# An antibody Fv against a putative Gluconobacter phage protein

The starting design was an antibody Fv, modelled across a helix and neighbouring strands and loops of a putative phage protein from Gluconobacter. Every judgement of binding here, like every structure, was computed rather than measured.

Target: MSDRRWQPLSLAARAIWLGLTDVGDVVPTIRAPGRSGATPDEIARYLGADVEAVRGSMPELVQCGVLEAVGAGYRLASY

Starting design: VH: QVQLVQSGAEVKKPGESVKVSCKASGYDLSHHLMHWVRQAPGQGLEWMGWIFAYEDEIQYNEKFKGRVTITADKSTSTAYMELSSLRSEDTAVYYCARLNFDDGYWGQGTTVTVSS VL: DIQMTQSPSSLSASVGDRVTITCKASQNVYFLQAWYQQKPGKAPKLLISSFGSLQSGVPSRFSGSGSGTDFTLTISSLQPEDFATYFCQQNKFALFTFGQGTKVEIK

Predicted complex (target, then binder):
Amino acid sequence: MSDRRWQPLSLAARAIWLGLTDVGDVVPTIRAPGRSGATPDEIARYLGADVEAVRGSMPELVQCGVLEAVGAGYRLASY
Amino acid sequence: QVQLVQSGAEVKKPGESVKVSCKASGYDLSHHLMHWVRQAPGQGLEWMGWIFAYEDEIQYNEKFKGRVTITADKSTSTAYMELSSLRSEDTAVYYCARLNFDDGYWGQGTTVTVSS
Amino acid sequence: DIQMTQSPSSLSASVGDRVTITCKASQNVYFLQAWYQQKPGKAPKLLISSFGSLQSGVPSRFSGSGSGTDFTLTISSLQPEDFATYFCQQNKFALFTFGQGTKVEIK
Repeated sequence: MSDRRWQPLSLAARAIWLGLTDVGDVVPTIRAPGRSGATPDEIARYLGADVEAVRGSMPELVQCGVLEAVGAGYRLASY
Repeated sequence: QVQLVQSGAEVKKPGESVKVSCKASGYDLSHHLMHWVRQAPGQGLEWMGWIFAYEDEIQYNEKFKGRVTITADKSTSTAYMELSSLRSEDTAVYYCARLNFDDGYWGQGTTVTVSS
Repeated sequence: DIQMTQSPSSLSASVGDRVTITCKASQNVYFLQAWYQQKPGKAPKLLISSFGSLQSGVPSRFSGSGSGTDFTLTISSLQPEDFATYFCQQNKFALFTFGQGTKVEIK
């Protein structure tokens, strides 16, 4: 939440990002560099969210550098 | 190396349509937003919309809604922008661009001239 | 719907001058503002990204500052190759708007 990328995101995109940081301990594909990433279906299942809401937020999260698209899914951008 | 190569110049009459192509190389076109931006002679840059082919998500500038269609063909790594019901005010250079948070790549531009 | 208004629309300056271009957003865009350079007959080129990062190959005489609604591009010592048109751009919610441009001409 202190990340500069947080404030300009829509509420839906913020909710997805926050949820992904919460599940990161149990879904290593989200955090680890070189991993395949998580699909929108997997993200929706982990977060209890509608998959179309997840898909609709991906452009925003990718555009601002929070997520990157890899292979079959997404992962948190590495640092 | 990222490269965006656009189709050649077009001359159109009012009321016609134009479809500009943009072939991407050096990266997976579907992994990034592809933007379309135009520039009328002597004028500034005007954003038209983007496509995120990975999710088939599209966004248009409200100014062009109903007249612009943005598509992508992942198998040929090519994005397209079609503008219908052309007017003389649509005379411009049309660019495709990959505009991320940290970088930006532009096509060479496609001149579209609308004259009777 | 977010407008970006640049000042000035054009300016004349000499080699070695310090040049300042401002950009005002019609609403808070936080730091989601970038600067582009365009030379005649060429596509625009990204100079400073939304994170404030200078792009590879861009000289350190270029710097960007500001946040929220007020942004500034500074060229500390103008060089002959810097005579161009400069555009600011915002991308809040992945909705893009460009400023009208500032033409920097040789005096």

Heavy- and light-chain residues carry the prefixes H: and L:, and unprefixed residues belong to the target. Numbering is sequential along each chain.

The target helix presenting Pro59 and Gln63 lay at the centre. H:Leu33, H:Trp50, H:Phe52 and H:Glu57 surrounded Pro59, while the backbones of H:Leu99 and H:Phe101 hydrogen-bonded to Gln63. On one side, H:His31 and H:Tyr54 met the strands and turn from Ala69 to Tyr74, and H:Glu55 formed a salt bridge with Arg55. On the other, the light chain covered the loop from Arg4 to Ser10.

## The central helix and its surroundings

Our model suggested that H:F52Y + H:L99P + L:F31I + L:N91I greatly hindered recognition of the target. In the parent sequence, H:Phe52 lay against Met58, Pro59, Val62 and Tyr74, L:Phe31 met Arg4, and L:Asn91 grazed Gln63. The candidate could not be placed reliably, leaving no new contacts to compare. Proline may have distorted the backbone through which H:Leu99 bonded to Gln63, but no substitution could be singled out. None was kept.

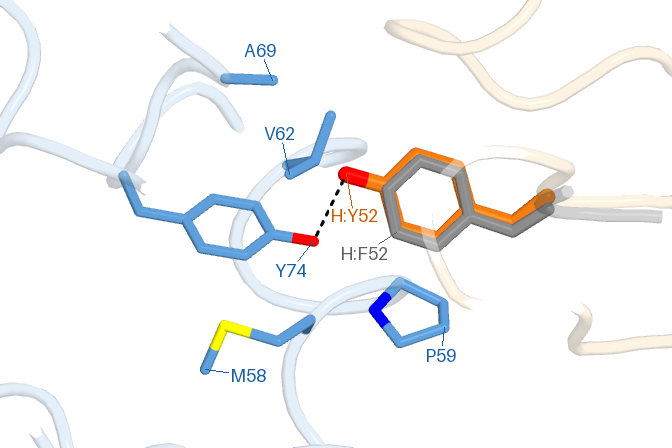
H:F52Y is shown with the old side chain in gray, the new one in orange, and target residues Met58, Pro59, Val62, Ala69 and Tyr74 in blue. The close-ups each come from a single predicted structure, whose polar contacts are dashed; the text follows the consensus of the predictions, so the two can differ.

The H:N100H change was predicted to help binding greatly. Asparagine at this CDR-H3 position had only brushed Gln63, whereas histidine rested against it and hydrogen-bonded to the backbone of Val62. A compact, polar ring probably suited this part of the helix by offering both a packing surface and hydrogen-bonding groups. Although L:Phe93 lost its contact with Pro8, this candidate became the parent sequence.

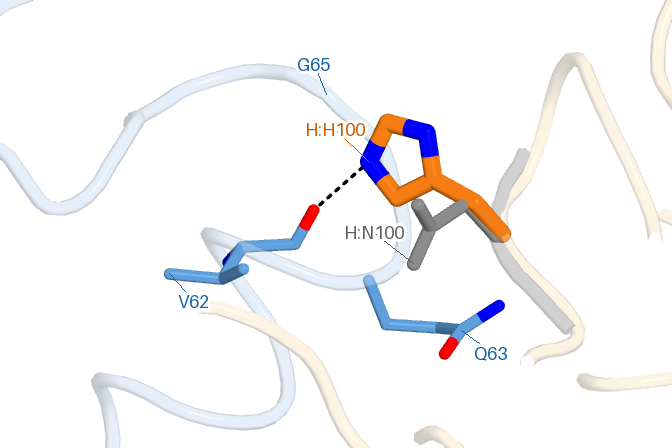
H:N100H is shown with target residues Val62, Gln63 and Gly65.

The computed verdict on H:F52L was sharply reduced binding. Leucine in CDR-H2 still reached Met58 and Pro59 but no longer met Val62 or Tyr74, and H:Glu55 stopped packing against Arg55. Hydrophobicity alone was apparently insufficient, with the broad phenyl ring spanning this patch better than a shorter, branched chain. H:Phe52 stayed.

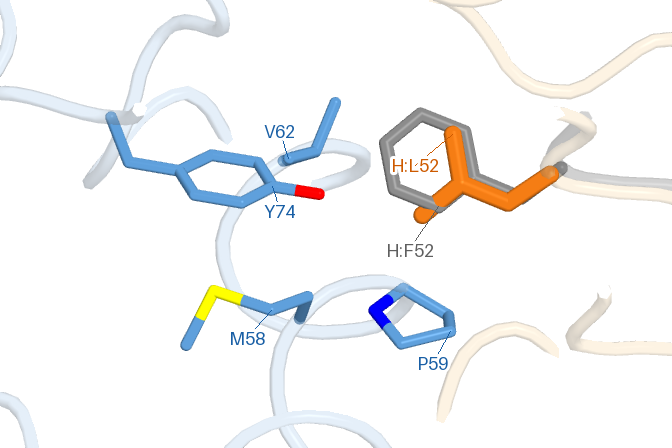
H:F52L is shown with target residues Met58, Pro59, Val62 and Tyr74.

Modelling suggested that L:L32R strongly hindered recognition. The CDR-L1 leucine had touched Pro8, and arginine kept that contact while extending to Cys64. L:Phe93 also regained Pro8, but H:His100 lost its packing against Gln63. That loss, or the cost of placing a charge beside largely nonpolar residues, may have outweighed the gains. The parent sequence stood.

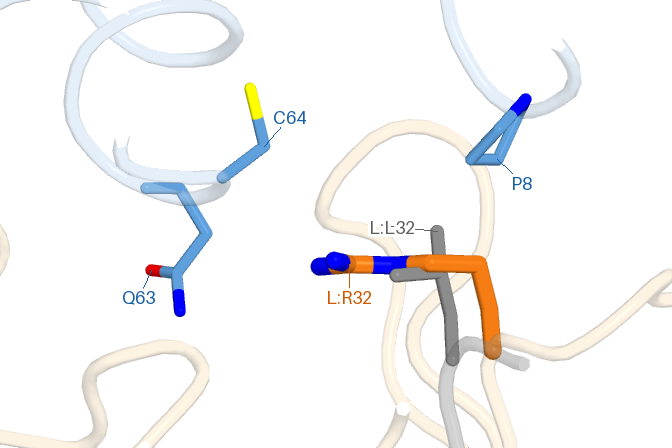
L:L32R is shown with target residues Pro8, Gln63 and Cys64.

The H:H100Y change was predicted to hurt binding badly. Histidine had engaged Val62 and Gln63, but with tyrosine no dependable complex emerged. Considered alongside asparagine, this suggested that the site favoured a small polar ring and may have lacked room for a larger one. Histidine was retained.

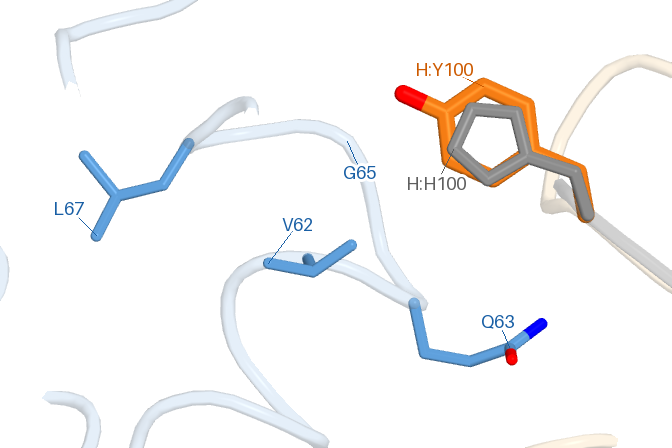
H:H100Y is shown with target residues Val62, Gln63, Gly65 and Leu67.

## The N-terminal loop and the rim

For L:F93S, the modelled verdict was much weaker binding. The CDR-L3 phenylalanine had covered Leu9 and Ser10, while serine made no lasting contact with the target. A small polar side chain presumably could not replace the ring's reach and nonpolar surface. The substitution was dropped.

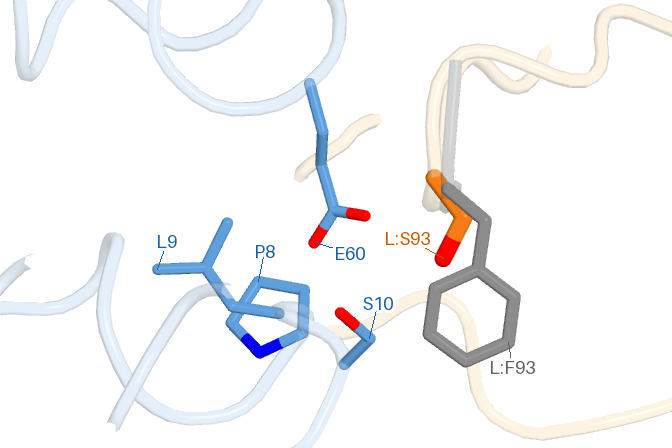
L:F93S is shown with target residues Pro8, Leu9, Ser10 and Glu60.

Our model suggested that H:H31N + H:E57L + L:F31S + L:K92I enhanced recognition. H:Asn31 stayed against Ala69 but lacked histidine's bond to that backbone and its contact with Val70. H:Leu57 met Pro59, as glutamate had, and L:Ser31 let go of Arg4. L:Ile92 settled against Pro8, which lysine had scarcely reached. Elsewhere, H:Glu55 gained a backbone hydrogen bond to Arg55, and L:Ala94 met Glu60.

Replacing charged side chains with uncharged ones beside the prolines may have helped, although the individual contributions were not isolated. All four substitutions entered the parent sequence.

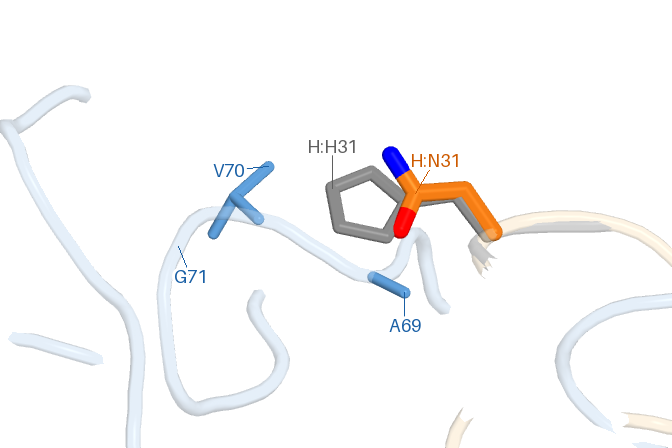
H:H31N is shown with target residues Ala69, Val70 and Gly71.

## Around Arg55, Pro59 and Glu60

The combined H:L33I + H:F52L + H:E55P + L:F96W change was predicted to hurt binding severely. No trustworthy arrangement was found, so the fate of H:Leu33's contact with Pro59 and L:Phe96's with Gln63 was unclear. Proline could not supply H:Glu55's salt bridge to Arg55 or its hydrogen bond to Tyr74, and H:F52L had already fared poorly alone. Both were plausible contributors, and the set was discarded.

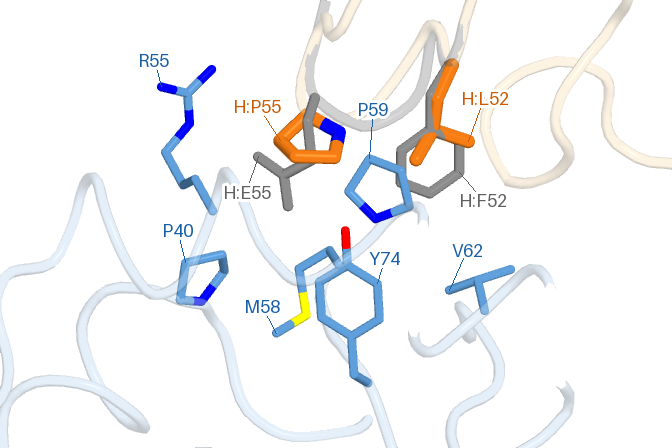
H:E55P + H:F52L are laid onto the earlier design's pose, with target residues Pro40, Arg55, Met58, Pro59, Val62 and Tyr74.

The predicted verdict on H:L57S was essentially unchanged binding. Serine only skimmed Pro59, where leucine had packed, and both the H:Glu55 backbone bond to Arg55 and the L:Ala94 contact with Glu60 disappeared. These interactions therefore seemed dispensable, which cautioned against crediting leucine's packing for the earlier gain. The parent sequence kept H:Leu57.

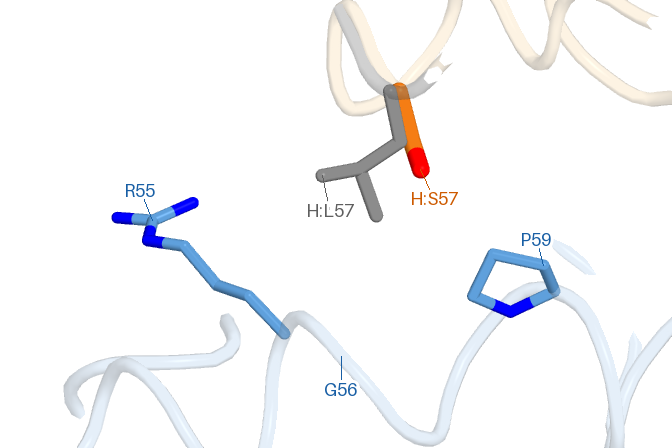
H:L57S is shown with target residues Arg55, Gly56 and Pro59.

The model indicated that L:F93I greatly hindered recognition. Isoleucine touched Glu60 in place of Leu9 and Ser10, and L:Ala94 lost its own contact with Glu60. Since serine and isoleucine both left the loop, phenylalanine's length and flat shape probably mattered beyond its hydrophobicity. L:Phe93 was kept.

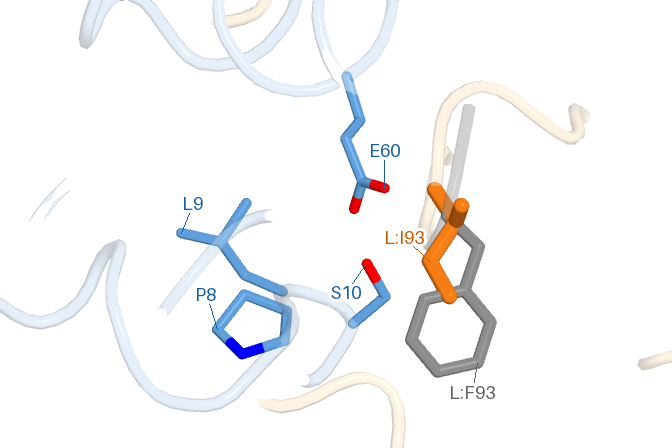
L:F93I is shown with target residues Pro8, Leu9, Ser10 and Glu60.

## The helix end and Pro8

The H:L33P + H:Y54W + H:F101L + L:I92V change was expected to hurt binding greatly. H:Pro33 kept Pro59 and added Gln63. H:Trp54 lay along the Ala69 to Tyr74 segment without tyrosine's bonds to the Gly71 and Gly73 backbones. H:Leu101 preserved the Gln63 backbone bond and the Cys64 contact but exchanged Gly65 for Arg5, while the shorter L:Val92 hardly reached Pro8.

Other residues responded too. H:His32 met Val62 and Gln63, and H:His35 bonded to Gln63, but H:Leu99 and H:His100 lost their hydrogen bonds to the helix and L:Tyr30 left Pro8. This suggested a broader reseating with no single identifiable cause. Nothing was carried forward.

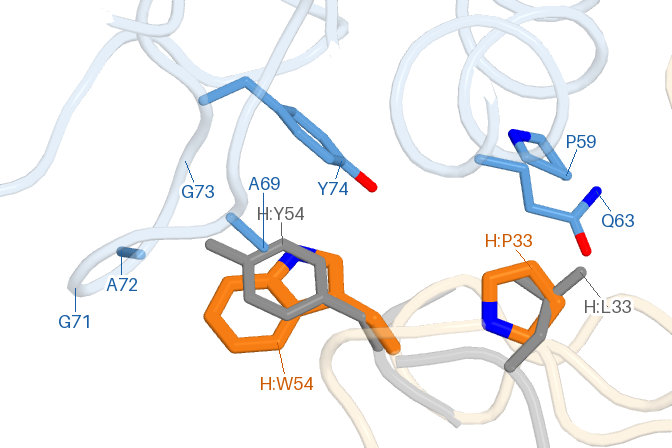
H:Y54W + H:L33P are shown with target residues including Pro59, Gln63, Ala69, Gly71 and Tyr74.

The computed verdict on H:F101I + L:Y30F + L:I92F + L:F96W was greatly reduced binding. H:Ile101 held the Gln63 backbone bond and Cys64 but lost Gly65, and L:Phe30 held Gln7 but lost Pro8. L:Phe92 and L:Trp96 still met Pro8 and Gln63, respectively. New hydrogen bonds joined H:Asn31 to the Ala69 backbone and H:His35 to Gln63, while L:Phe93 left Leu9 and L:Ala94 left Glu60. The added bonds apparently did not compensate for the lost packing, and the parent sequence remained.

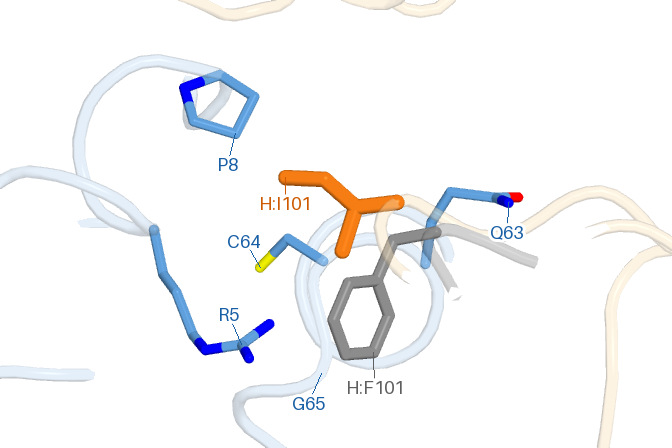
H:F101I is shown with target residues Arg5, Pro8, Gln63, Cys64 and Gly65.

## Pro59 and the flanking loops

Our model suggested that H:L57I had little effect on recognition. Isoleucine rested on Pro59 as leucine had, L:Phe51 gained a backbone hydrogen bond to Arg4, and L:Ala94 lost Glu60. Together with the serine result, this pointed to a tolerant position. Leucine stayed.

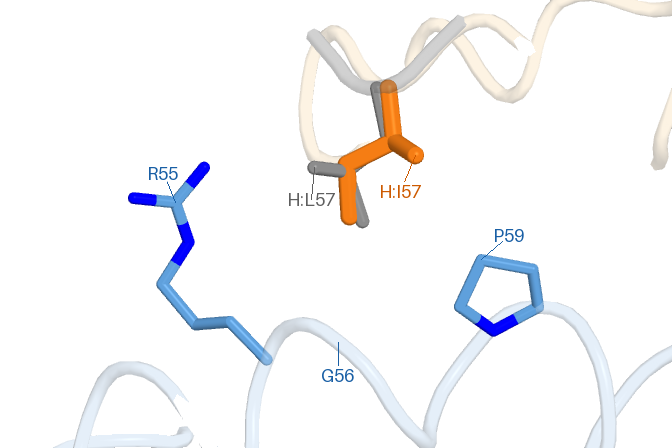
H:L57I is shown with target residues Arg55, Gly56 and Pro59.

The H:L33F + H:F101S + L:L32F + L:F93M change was predicted to hurt binding severely, and gave no reliable complex. It put bulkier side chains in place of the leucines facing Pro59 and Pro8 while removing the rings that had covered Cys64, Gly65, Leu9 and Ser10. Crowding and lost packing were both possible causes, and none of these substitutions was kept.

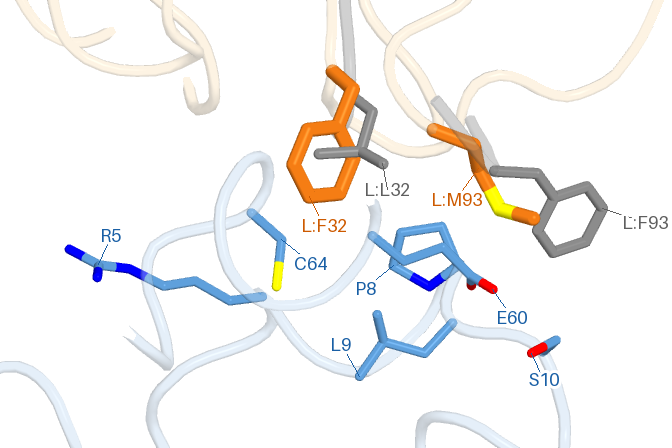
L:F93M + L:L32F are shown with target residues Arg5, Pro8, Leu9, Ser10, Glu60 and Cys64.

The modelled verdict on H:Y54K was improved binding. Lysine in CDR-H2 preserved tyrosine's packing against Ala69, Gly73 and Tyr74 and its bond to the Gly71 backbone, though not the bond to Gly73. H:His100 now packed against Val62, giving up its hydrogen bond there and its Gln63 contact, and H:Glu55 lost its backbone bond to Arg55. These contacts did not readily explain the gain, although a flexible chain ending in a positive charge may have suited the turn's carbonyls. This candidate became the parent sequence.

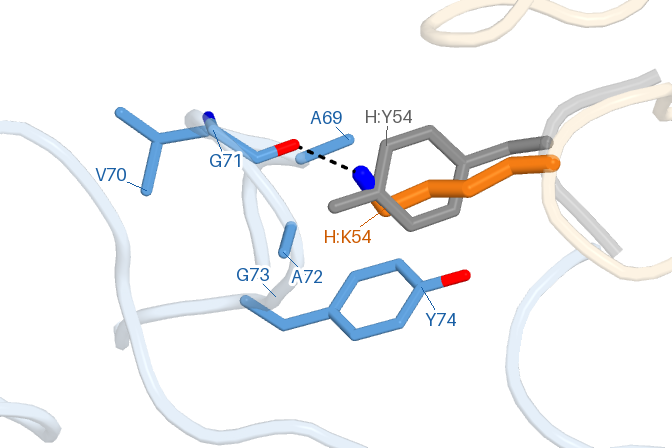
H:Y54K is shown with target residues Ala69 through Tyr74.

## What the predictions favour

The best design carried H:H31N + H:Y54K + H:E57L + H:N100H + L:F31S + L:K92I. Its interface was modelled with confidence, and its predicted binding was far better than that of the starting design.

Final design: VH: QVQLVQSGAEVKKPGESVKVSCKASGYDLSNHLMHWVRQAPGQGLEWMGWIFAKEDLIQYNEKFKGRVTITADKSTSTAYMELSSLRSEDTAVYYCARLHFDDGYWGQGTTVTVSS VL: DIQMTQSPSSLSASVGDRVTITCKASQNVYSLQAWYQQKPGKAPKLLISSFGSLQSGVPSRFSGSGSGTDFTLTISSLQPEDFATYFCQQNIFALFTFGQGTKVEIK

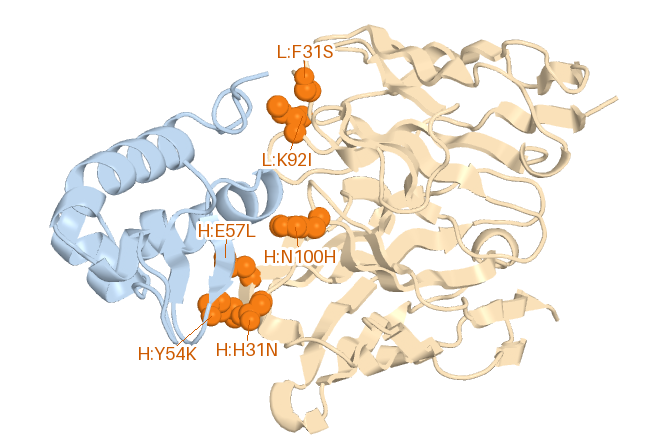
The final complex is shown with the target in pale blue, the binder in pale orange, and side chains that differ from the start as orange spheres.

The predictions favour phenylalanine at H:52, across Met58, Pro59 and Tyr74, and at L:93, over Leu9 and Ser10. They prefer histidine to asparagine or tyrosine at H:100, and lysine to tyrosine at H:54. The best design also retained the H:Glu55 salt bridge, the CDR-H3 backbone bonds to Gln63 and nonpolar packing around Pro8, though their separate contributions are less certain. H:57 accepts leucine, isoleucine or serine. The predictions argue against removing the rings at H:52 and L:93, enlarging H:100 to tyrosine, or placing arginine at L:32.